Engineer: A lysine sits on a loop between a strand and a helix, in the middle of this site. The target is an MntA family adenylyltransferase antitoxin from a type VII toxin-antitoxin system of Fusobacteriaceae, and the binder is an antibody Fv.

Target sequence: MDEIILKSIIECLKDFECKVIYIFGSYAIGKVNEESDIDIAFLSDKKIEKYDIFIKAQEISSKVNREIDLIDLKDSTTVFQNQVVRNGVVILDKEPIEREKFEIVVLKKYMELNELRKELLDDYSENLEEFIRSRRN

Starting Fv: VH: QVQLVESGGGLVKPGGSLRLSCVSSGFTFSDYAMSWVRQAPGGGLEWVANINSDGSSTYYVDSVKGRFTSSRDNTKNSLFLQLNSLRAEDTGIYYCTRWNLGLDNWGQGTLVTVSS VL: DVVLTQSPLSLPVILGQPASISCRSSQSPEEYIVFSLRNWFQQRPGQSPRRLIYKTRFRDSGVPERFSGSGSGTDFTLEISRVEAEDVGIYYCMQSTFSSATFGQGTKVEIK

The two are predicted to dock like this:
Amino acid sequence: MDEIILKSIIECLKDFECKVIYIFGSYAIGKVNEESDIDIAFLSDKKIEKYDIFIKAQEISSKVNREIDLIDLKDSTTVFQNQVVRNGVVILDKEPIEREKFEIVVLKKYMELNELRKELLDDYSENLEEFIRSRRN
Amino acid sequence: QVQLVESGGGLVKPGGSLRLSCVSSGFTFSDYAMSWVRQAPGGGLEWVANINSDGSSTYYVDSVKGRFTSSRDNTKNSLFLQLNSLRAEDTGIYYCTRWNLGLDNWGQGTLVTVSS
Amino acid sequence: DVVLTQSPLSLPVILGQPASISCRSSQSPEEYIVFSLRNWFQQRPGQSPRRLIYKTRFRDSGVPERFSGSGSGTDFTLEISRVEAEDVGIYYCMQSTFSSATFGQGTKVEIK
Repeated sequence: MDEIILKSIIECLKDFECKVIYIFGSYAIGKVNEESDIDIAFLSDKKIEKYDIFIKAQEISSKVNREIDLIDLKDSTTVFQNQVVRNGVVILDKEPIEREKFEIVVLKKYMELNELRKELLDDYSENLEEFIRSRRN
Repeated sequence: QVQLVESGGGLVKPGGSLRLSCVSSGFTFSDYAMSWVRQAPGGGLEWVANINSDGSSTYYVDSVKGRFTSSRDNTKNSLFLQLNSLRAEDTGIYYCTRWNLGLDNWGQGTLVTVSS
Repeated sequence: DVVLTQSPLSLPVILGQPASISCRSSQSPEEYIVFSLRNWFQQRPGQSPRRLIYKTRFRDSGVPERFSGSGSGTDFTLEISRVEAEDVGIYYCMQSTFSSATFGQGTKVEIK
């Protein structure tokens, strides 16, 4: 990853008071070229309006000459948060303890979500098997 | 280019004190947590301390708790480790490291020798 | 108190052949559900350590593609697909949170 680009992203996001900034998607896994989009997720205690996120993305895009997707992790789904936490590259980790706490919560929520979905699917499968068996007779 | 330069090592008797310094350049120091790692002569690596980006939280390996204190001055791009009540077991090379999901950049180290 | 057991401790290799170093954490998956950071470091003779891998599988910038990391459960591994002469040195695994970090004992890699 280009150090100049990463530094520009961090500087542009200073007024968002980010605790953590992640790069995710194709740029994070090293499959980058001159035209690769940069997907950015951030964690901040500050409430940031969607319009301000949009304007900030355009500001970053202008400085790094790439398309920018900028996402507030507090306003995203557990599934998305889990993808970012597991596969993203952290470029700013000002409060490592707070990042660890956040990531623990995301993992726990994701595991609970999967356990609930498993229980529902298992119940459905059992009912379906009983239905099929009853129709044979 | 990230650079970390340690200083302040030397020869000291058991029970003595030293203050290690690390001056950084090539990155925005105040954006990063920092760490200290040591390496005994002919030995492996041992994590010593972590300090968050504004210096408000510090963590230490159990063997140095109460004896070592890490601090930082973000206006001088400097990290410090105060070594008190030194023991022979504290002998080694002390590395300043930058924290970014672990220890992503290392200095060249400064040697601390604790001997009678 | 996490202990990392690194294997092997001595690894003689043939140039151009693959090499593998493993690290086992004493912390069981059932006891710990937090993402622990897993790094791999290379220390060439007379030099400071250099990070190769972070978050188990991600290469740092400038690290050759012949280095790769993987892991599951309590175990994680560093692979060198084709060993080169410059790969001689001692390799360390690390598992950490910000409040606590542990290194493996080191694996000495040398050319046969």

Analyst: All structures and binding outcomes here are computed predictions, with nothing measured experimentally. Numbering is sequential along each chain. HC and LC mark the binder's heavy and light chains, and unprefixed residues are the target's.

That lysine is K94, which forms a salt bridge with HC D31 and also meets HC S53. Nearby, HC W99, HC Y59 and LC F98 cover P96 and I97 between them, while HC L101 rests against V90 and R99.

Engineer: Does HC D31Q with HC L101W give the target a stronger partner than the starting design, our first reference?

Analyst: No, a much weaker one is predicted. HC D31 pairs with K94 and lies against L92, and HC L101 contacts V90 and R99, but the variant has no reliable placement. Lost charge or excess bulk could be responsible, and this round cannot separate them.

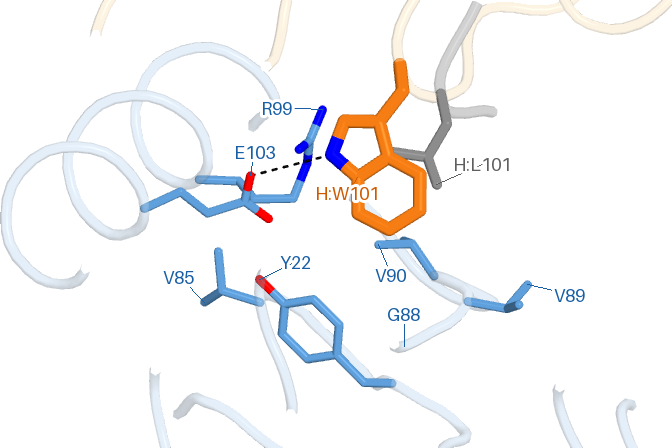
HC L101W near target V90 and R99, with the old side chain gray, the new one orange and target residues blue. Throughout, dashed lines are the polar contacts of just the one model drawn; some don't hold up in repeat predictions, and the text doesn't count them.

Engineer: Does LC I33D hurt binding?

Analyst: No, it is predicted to help, and the variant becomes the reference. The isoleucine in CDR-L1 has no consistent contact, whereas the aspartate grazes I104 and K108. LC E30 also gains a salt bridge to R86 and contact with L107. An acid may suit these basic surroundings, or let the loop settle differently.

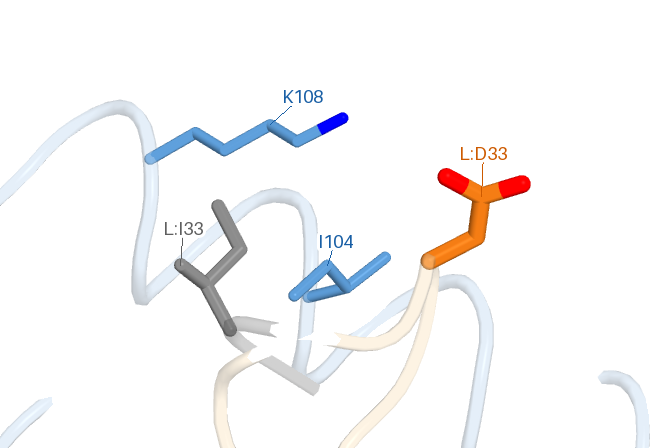
LC I33D beside target I104 and K108, with the old binder overlaid on the new pose.

Engineer: Good or bad for binding: HC Y59D?

Analyst: Very bad, by prediction. The tyrosine in CDR-H2 leans on I97, and with aspartate the model cannot place the binder confidently. A short, charged side chain is probably poor cover for that hydrophobic residue.

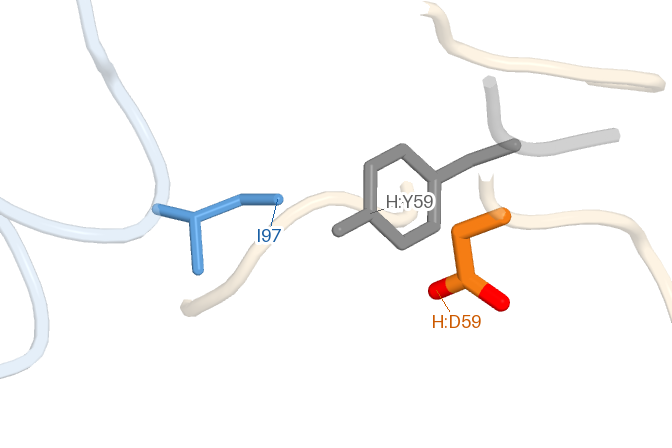
HC Y59D next to target I97.

Engineer: Would you expect HC T28Q with HC D31Q to loosen the binder's hold?

Analyst: Yes, the modelled hold loosens greatly. In the reference, HC D31 bridges to both K14 and K94 and contacts L92, while glutamine only skims L92 and K94. HC Q28 loses the threonine's faint touch on K14, and LC E30 and LC F35 lose packing too. Removing an acid from between two lysines is a plausible cause, though neither substitution is isolated.

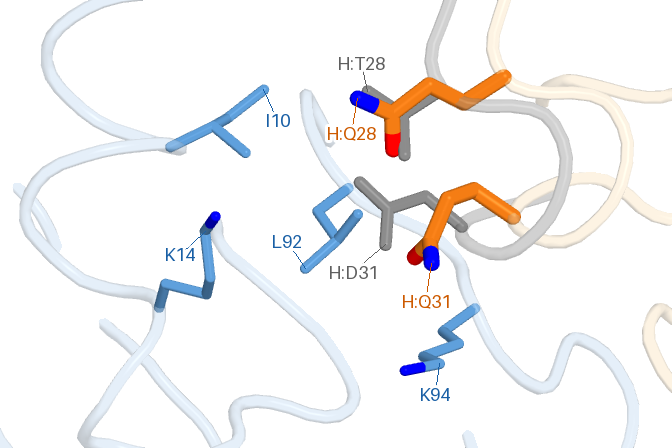
HC T28Q and HC D31Q with target K14, L92 and K94.

Engineer: Any binding benefit from HC Y59F with LC F98L?

Analyst: None, the pair is a large predicted liability. HC Y59 covers I97, and LC F98 in CDR-L3 covers P96 and I97 while its backbone hydrogen-bonds to E100. The variant finds no dependable pose. Both replacements are hydrophobic, so that property alone seems insufficient, but either the missing hydroxyl or the missing ring could matter.

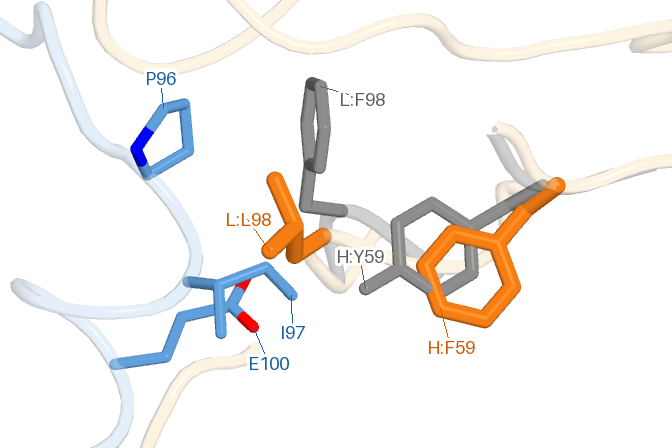
HC Y59F and LC F98L around target P96, I97 and E100, with the variant overlaid on the earlier pose.

Engineer: Does binding get worse or better with HC L101I and LC E30D?

Analyst: Better, the prediction says, and both carry forward into the reference. HC I101 in CDR-H3 keeps the leucine's contacts with V90 and R99, adds packing on D93, and hydrogen-bonds to it through its own backbone. HC N100 now bonds to the D93 backbone, HC Y32 reaches L92, and LC F35 trades V85 for I104. The shorter LC D30 gives up R86 and L107. Isoleucine branches closer to the backbone and may seat the loop better, but this round alone cannot assign credit.

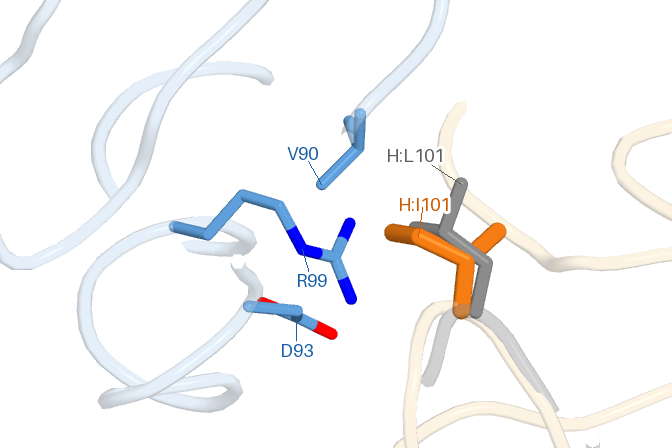
HC L101I among target V90, D93 and R99.

Engineer: Does LC Y32N give the target a stronger partner than the reference?

Analyst: No, an equivalent one is predicted, so the reference stays. The tyrosine lies along K108, while asparagine just brushes L107. The ring's contact at this end of the site appears dispensable.

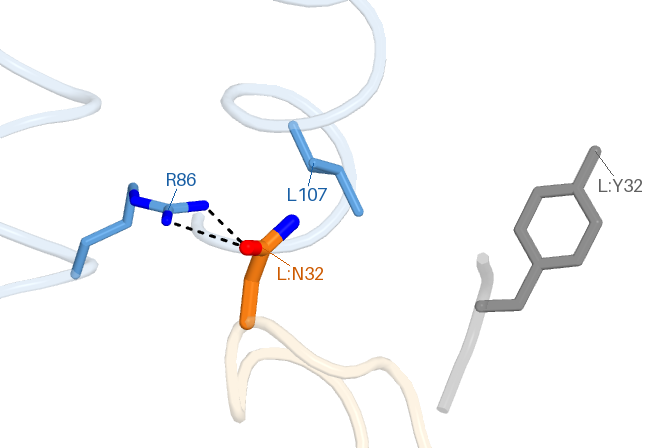
LC Y32N with target R86 and L107, the old binder superimposed on the new pose.

Engineer: Does HC Y32W hurt binding?

Analyst: Yes, it hurts predicted binding. The tyrosine in CDR-H1 contacts L92, tryptophan reaches I91 as well, and HC S53 gains packing on K94. However, HC W99, HC N100 and HC I101 all lose their hydrogen bonds to D93. The larger ring may win its extra contact by disturbing neighbouring CDR-H3.

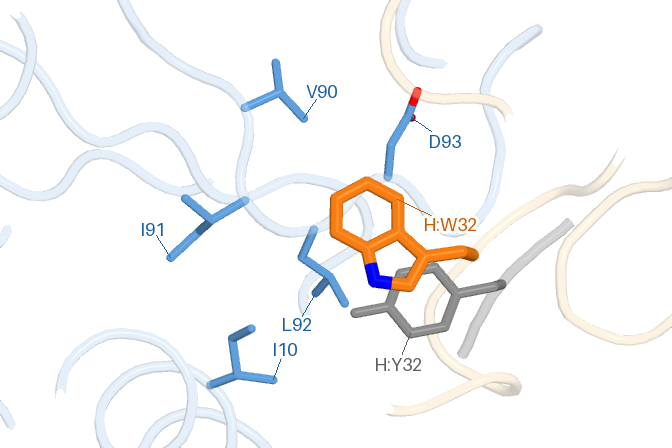
HC Y32W beside target I91, L92 and D93.

Engineer: Good or bad for binding: LC R57I?

Analyst: Bad, by a wide predicted margin. The arginine in CDR-L2 hydrogen-bonds to N87 and the backbone of R86, and the variant cannot be placed with confidence. An isoleucine side chain has neither the reach nor the donors for those bonds, which probably explains the loss.

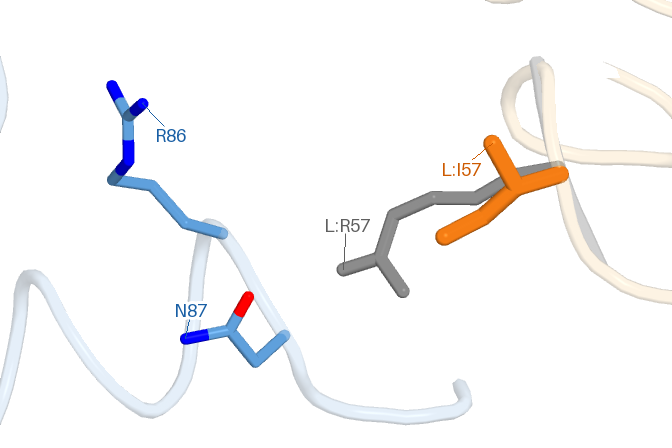
LC R57I near target R86 and N87, with the variant superimposed on the earlier pose.

Engineer: Would you expect HC Y59Q with LC Y32F to loosen the hold?

Analyst: Yes, it is expected to loosen sharply. HC Q59 only grazes I97, where tyrosine sits snugly, and LC F32 loses the contact with K108. LC F35 gains L107, but HC Y32 leaves L92, and the hydrogen bonds from HC I101 to D93 and LC R57 to R86 disappear. Since losing K108 is harmless with LC Y32N, I suspect HC Y59Q, though it is not tested alone.

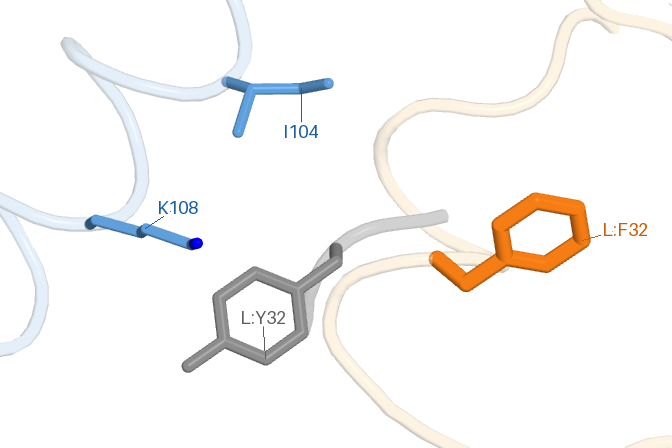
LC Y32F with target I104 and K108.

Engineer: Any binding benefit from HC D31S with HC I101Y?

Analyst: None, the model makes them a severe liability. In the reference, HC D31 pairs with both lysines and HC I101 fits against V90, D93 and R99, while the variant has no trustworthy pose. As in the first round, the acid goes just as an aromatic ring arrives, so either could be at fault.

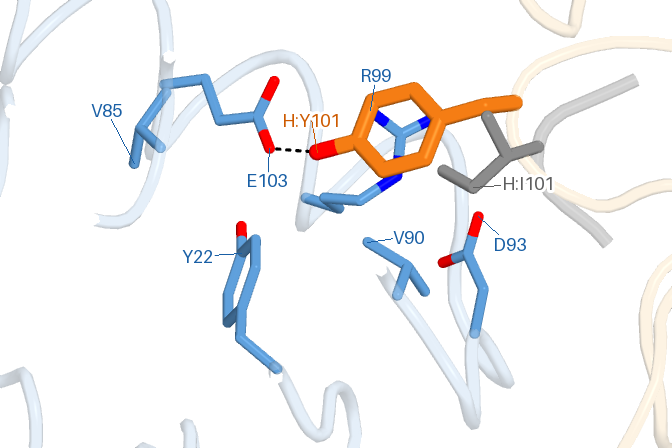
HC I101Y among target V90, D93 and R99.

Engineer: Does binding get worse or better with HC D31R?

Analyst: Far worse, according to the prediction. The aspartate's salt bridges and L92 contact give way to an uncertain placement. This substitution stands alone, so the position itself matters. Arginine would bring positive charge to K14 and K94, and a need for the acid also fits the glutamine and serine variants.

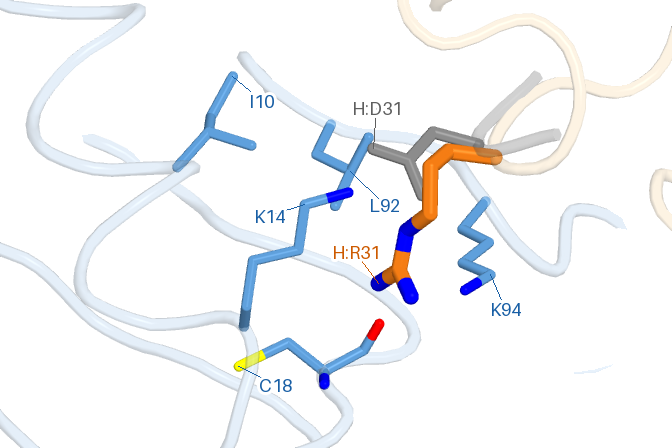
HC D31R near target K14, L92 and K94, with the variant overlaid on the earlier pose.

Engineer: Does HC I101L give the target a stronger partner than the reference?

Analyst: No, the predicted partner is much weaker. Leucine still meets V90 and R99 but loses the isoleucine's packing and backbone hydrogen bond with D93. HC N100 lets go of D93, HC Y32 of L92, and LC F35 of I104. Because LC D30 remains, this reversal isolates the value of isoleucine, which likely comes from shape, as the two are isomers.

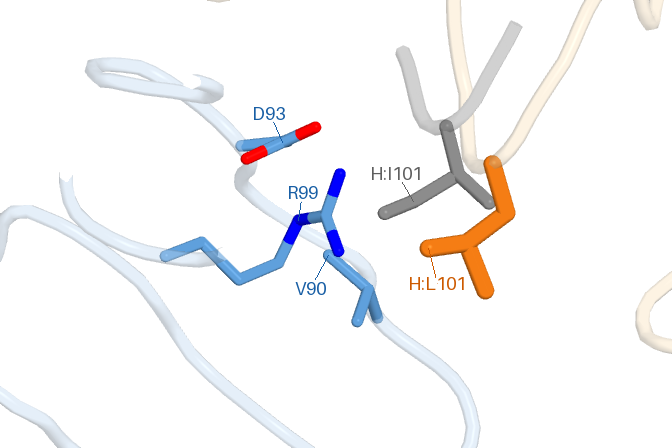
HC I101L against target V90, D93 and R99.

Engineer: Does HC N100L hurt binding?

Analyst: No, it helps in the model, and the variant becomes the reference. Asparagine bonds to the D93 backbone, whereas leucine lies across V90, I91 and L92. HC Y32 swaps its L92 contact for a hydrogen bond to the I91 backbone. K94 gains packing from HC D31 and a backbone-to-backbone bond with HC S53. HC W99 and HC I101 lose their bonds to D93, so covering the hydrophobic strand and closing on K94 apparently outweigh those bonds.

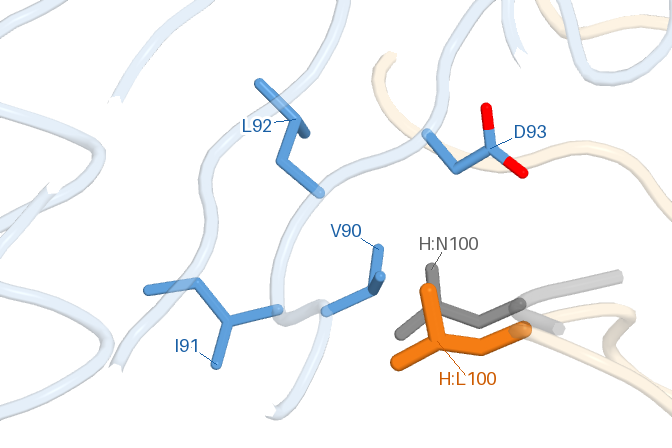
HC N100L along target V90, I91, L92 and D93.

Engineer: Good or bad for binding: HC Y32M with HC S53E?

Analyst: Very bad, as computed. HC Y32 bonds to the I91 backbone, and HC S53 nestles against K94 and bonds to its backbone, but the variant has no convincing pose. Methionine lacks the tyrosine's hydroxyl, and glutamate may crowd a loop that already carries D93 and E95. Their effects cannot be separated.

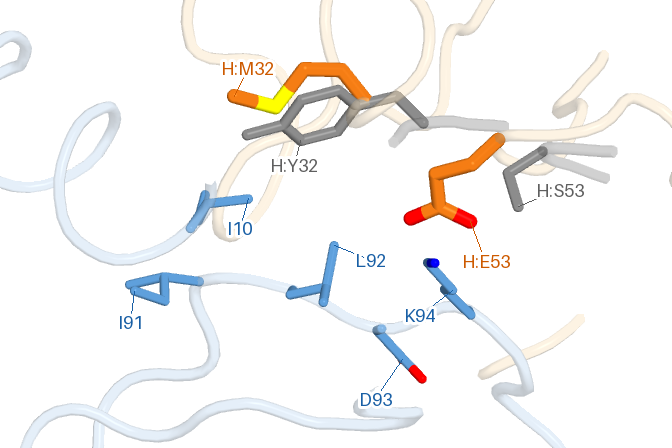
HC Y32M and HC S53E with target I91, D93 and K94.

Engineer: Which design comes out best overall?

Analyst: The one carrying HC N100L, HC L101I, LC E30D and LC I33D, which is predicted to bind far better than the start and has a confidently modelled interface.

Its sequence: VH: QVQLVESGGGLVKPGGSLRLSCVSSGFTFSDYAMSWVRQAPGGGLEWVANINSDGSSTYYVDSVKGRFTSSRDNTKNSLFLQLNSLRAEDTGIYYCTRWLIGLDNWGQGTLVTVSS VL: DVVLTQSPLSLPVILGQPASISCRSSQSPDEYDVFSLRNWFQQRPGQSPRRLIYKTRFRDSGVPERFSGSGSGTDFTLEISRVEAEDVGIYYCMQSTFSSATFGQGTKVEIK

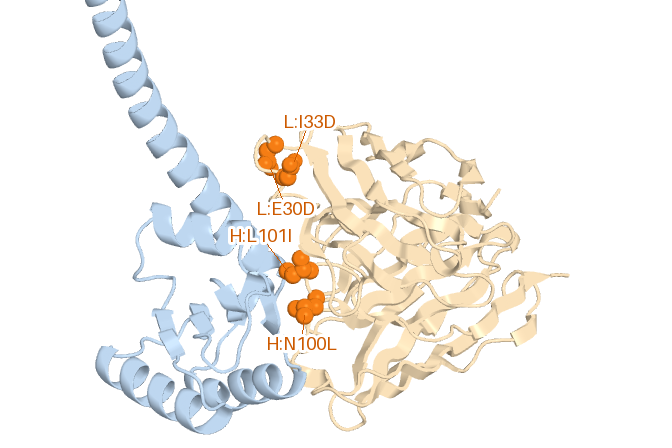
The whole final complex, with the target pale blue, the binder pale orange and side chains that differ from the start as orange spheres.

Engineer: What does this target want from a binder?

Analyst: The predictions favor aspartate at HC 31, between K14 and K94, and aliphatic side chains in CDR-H3: leucine at HC 100 across the strand, and isoleucine at HC 101 against V90 and R99. They also favor tyrosine at HC 59 over I97, arginine at LC 57 for hydrogen bonding to N87, and aspartate at LC 33 near K108. HC S53 and LC F98 look worth keeping, though that evidence comes from paired substitutions. LC 32 tolerates asparagine, and LC D30 has no demonstrated benefit of its own.

They disfavor positive charge at HC 31, tryptophan in place of HC Y32, aspartate at HC 59, isoleucine at LC 57 and leucine at HC 101. Neutral residues at HC 31 and aromatics at HC 101 also look risky, although they appear only alongside other substitutions.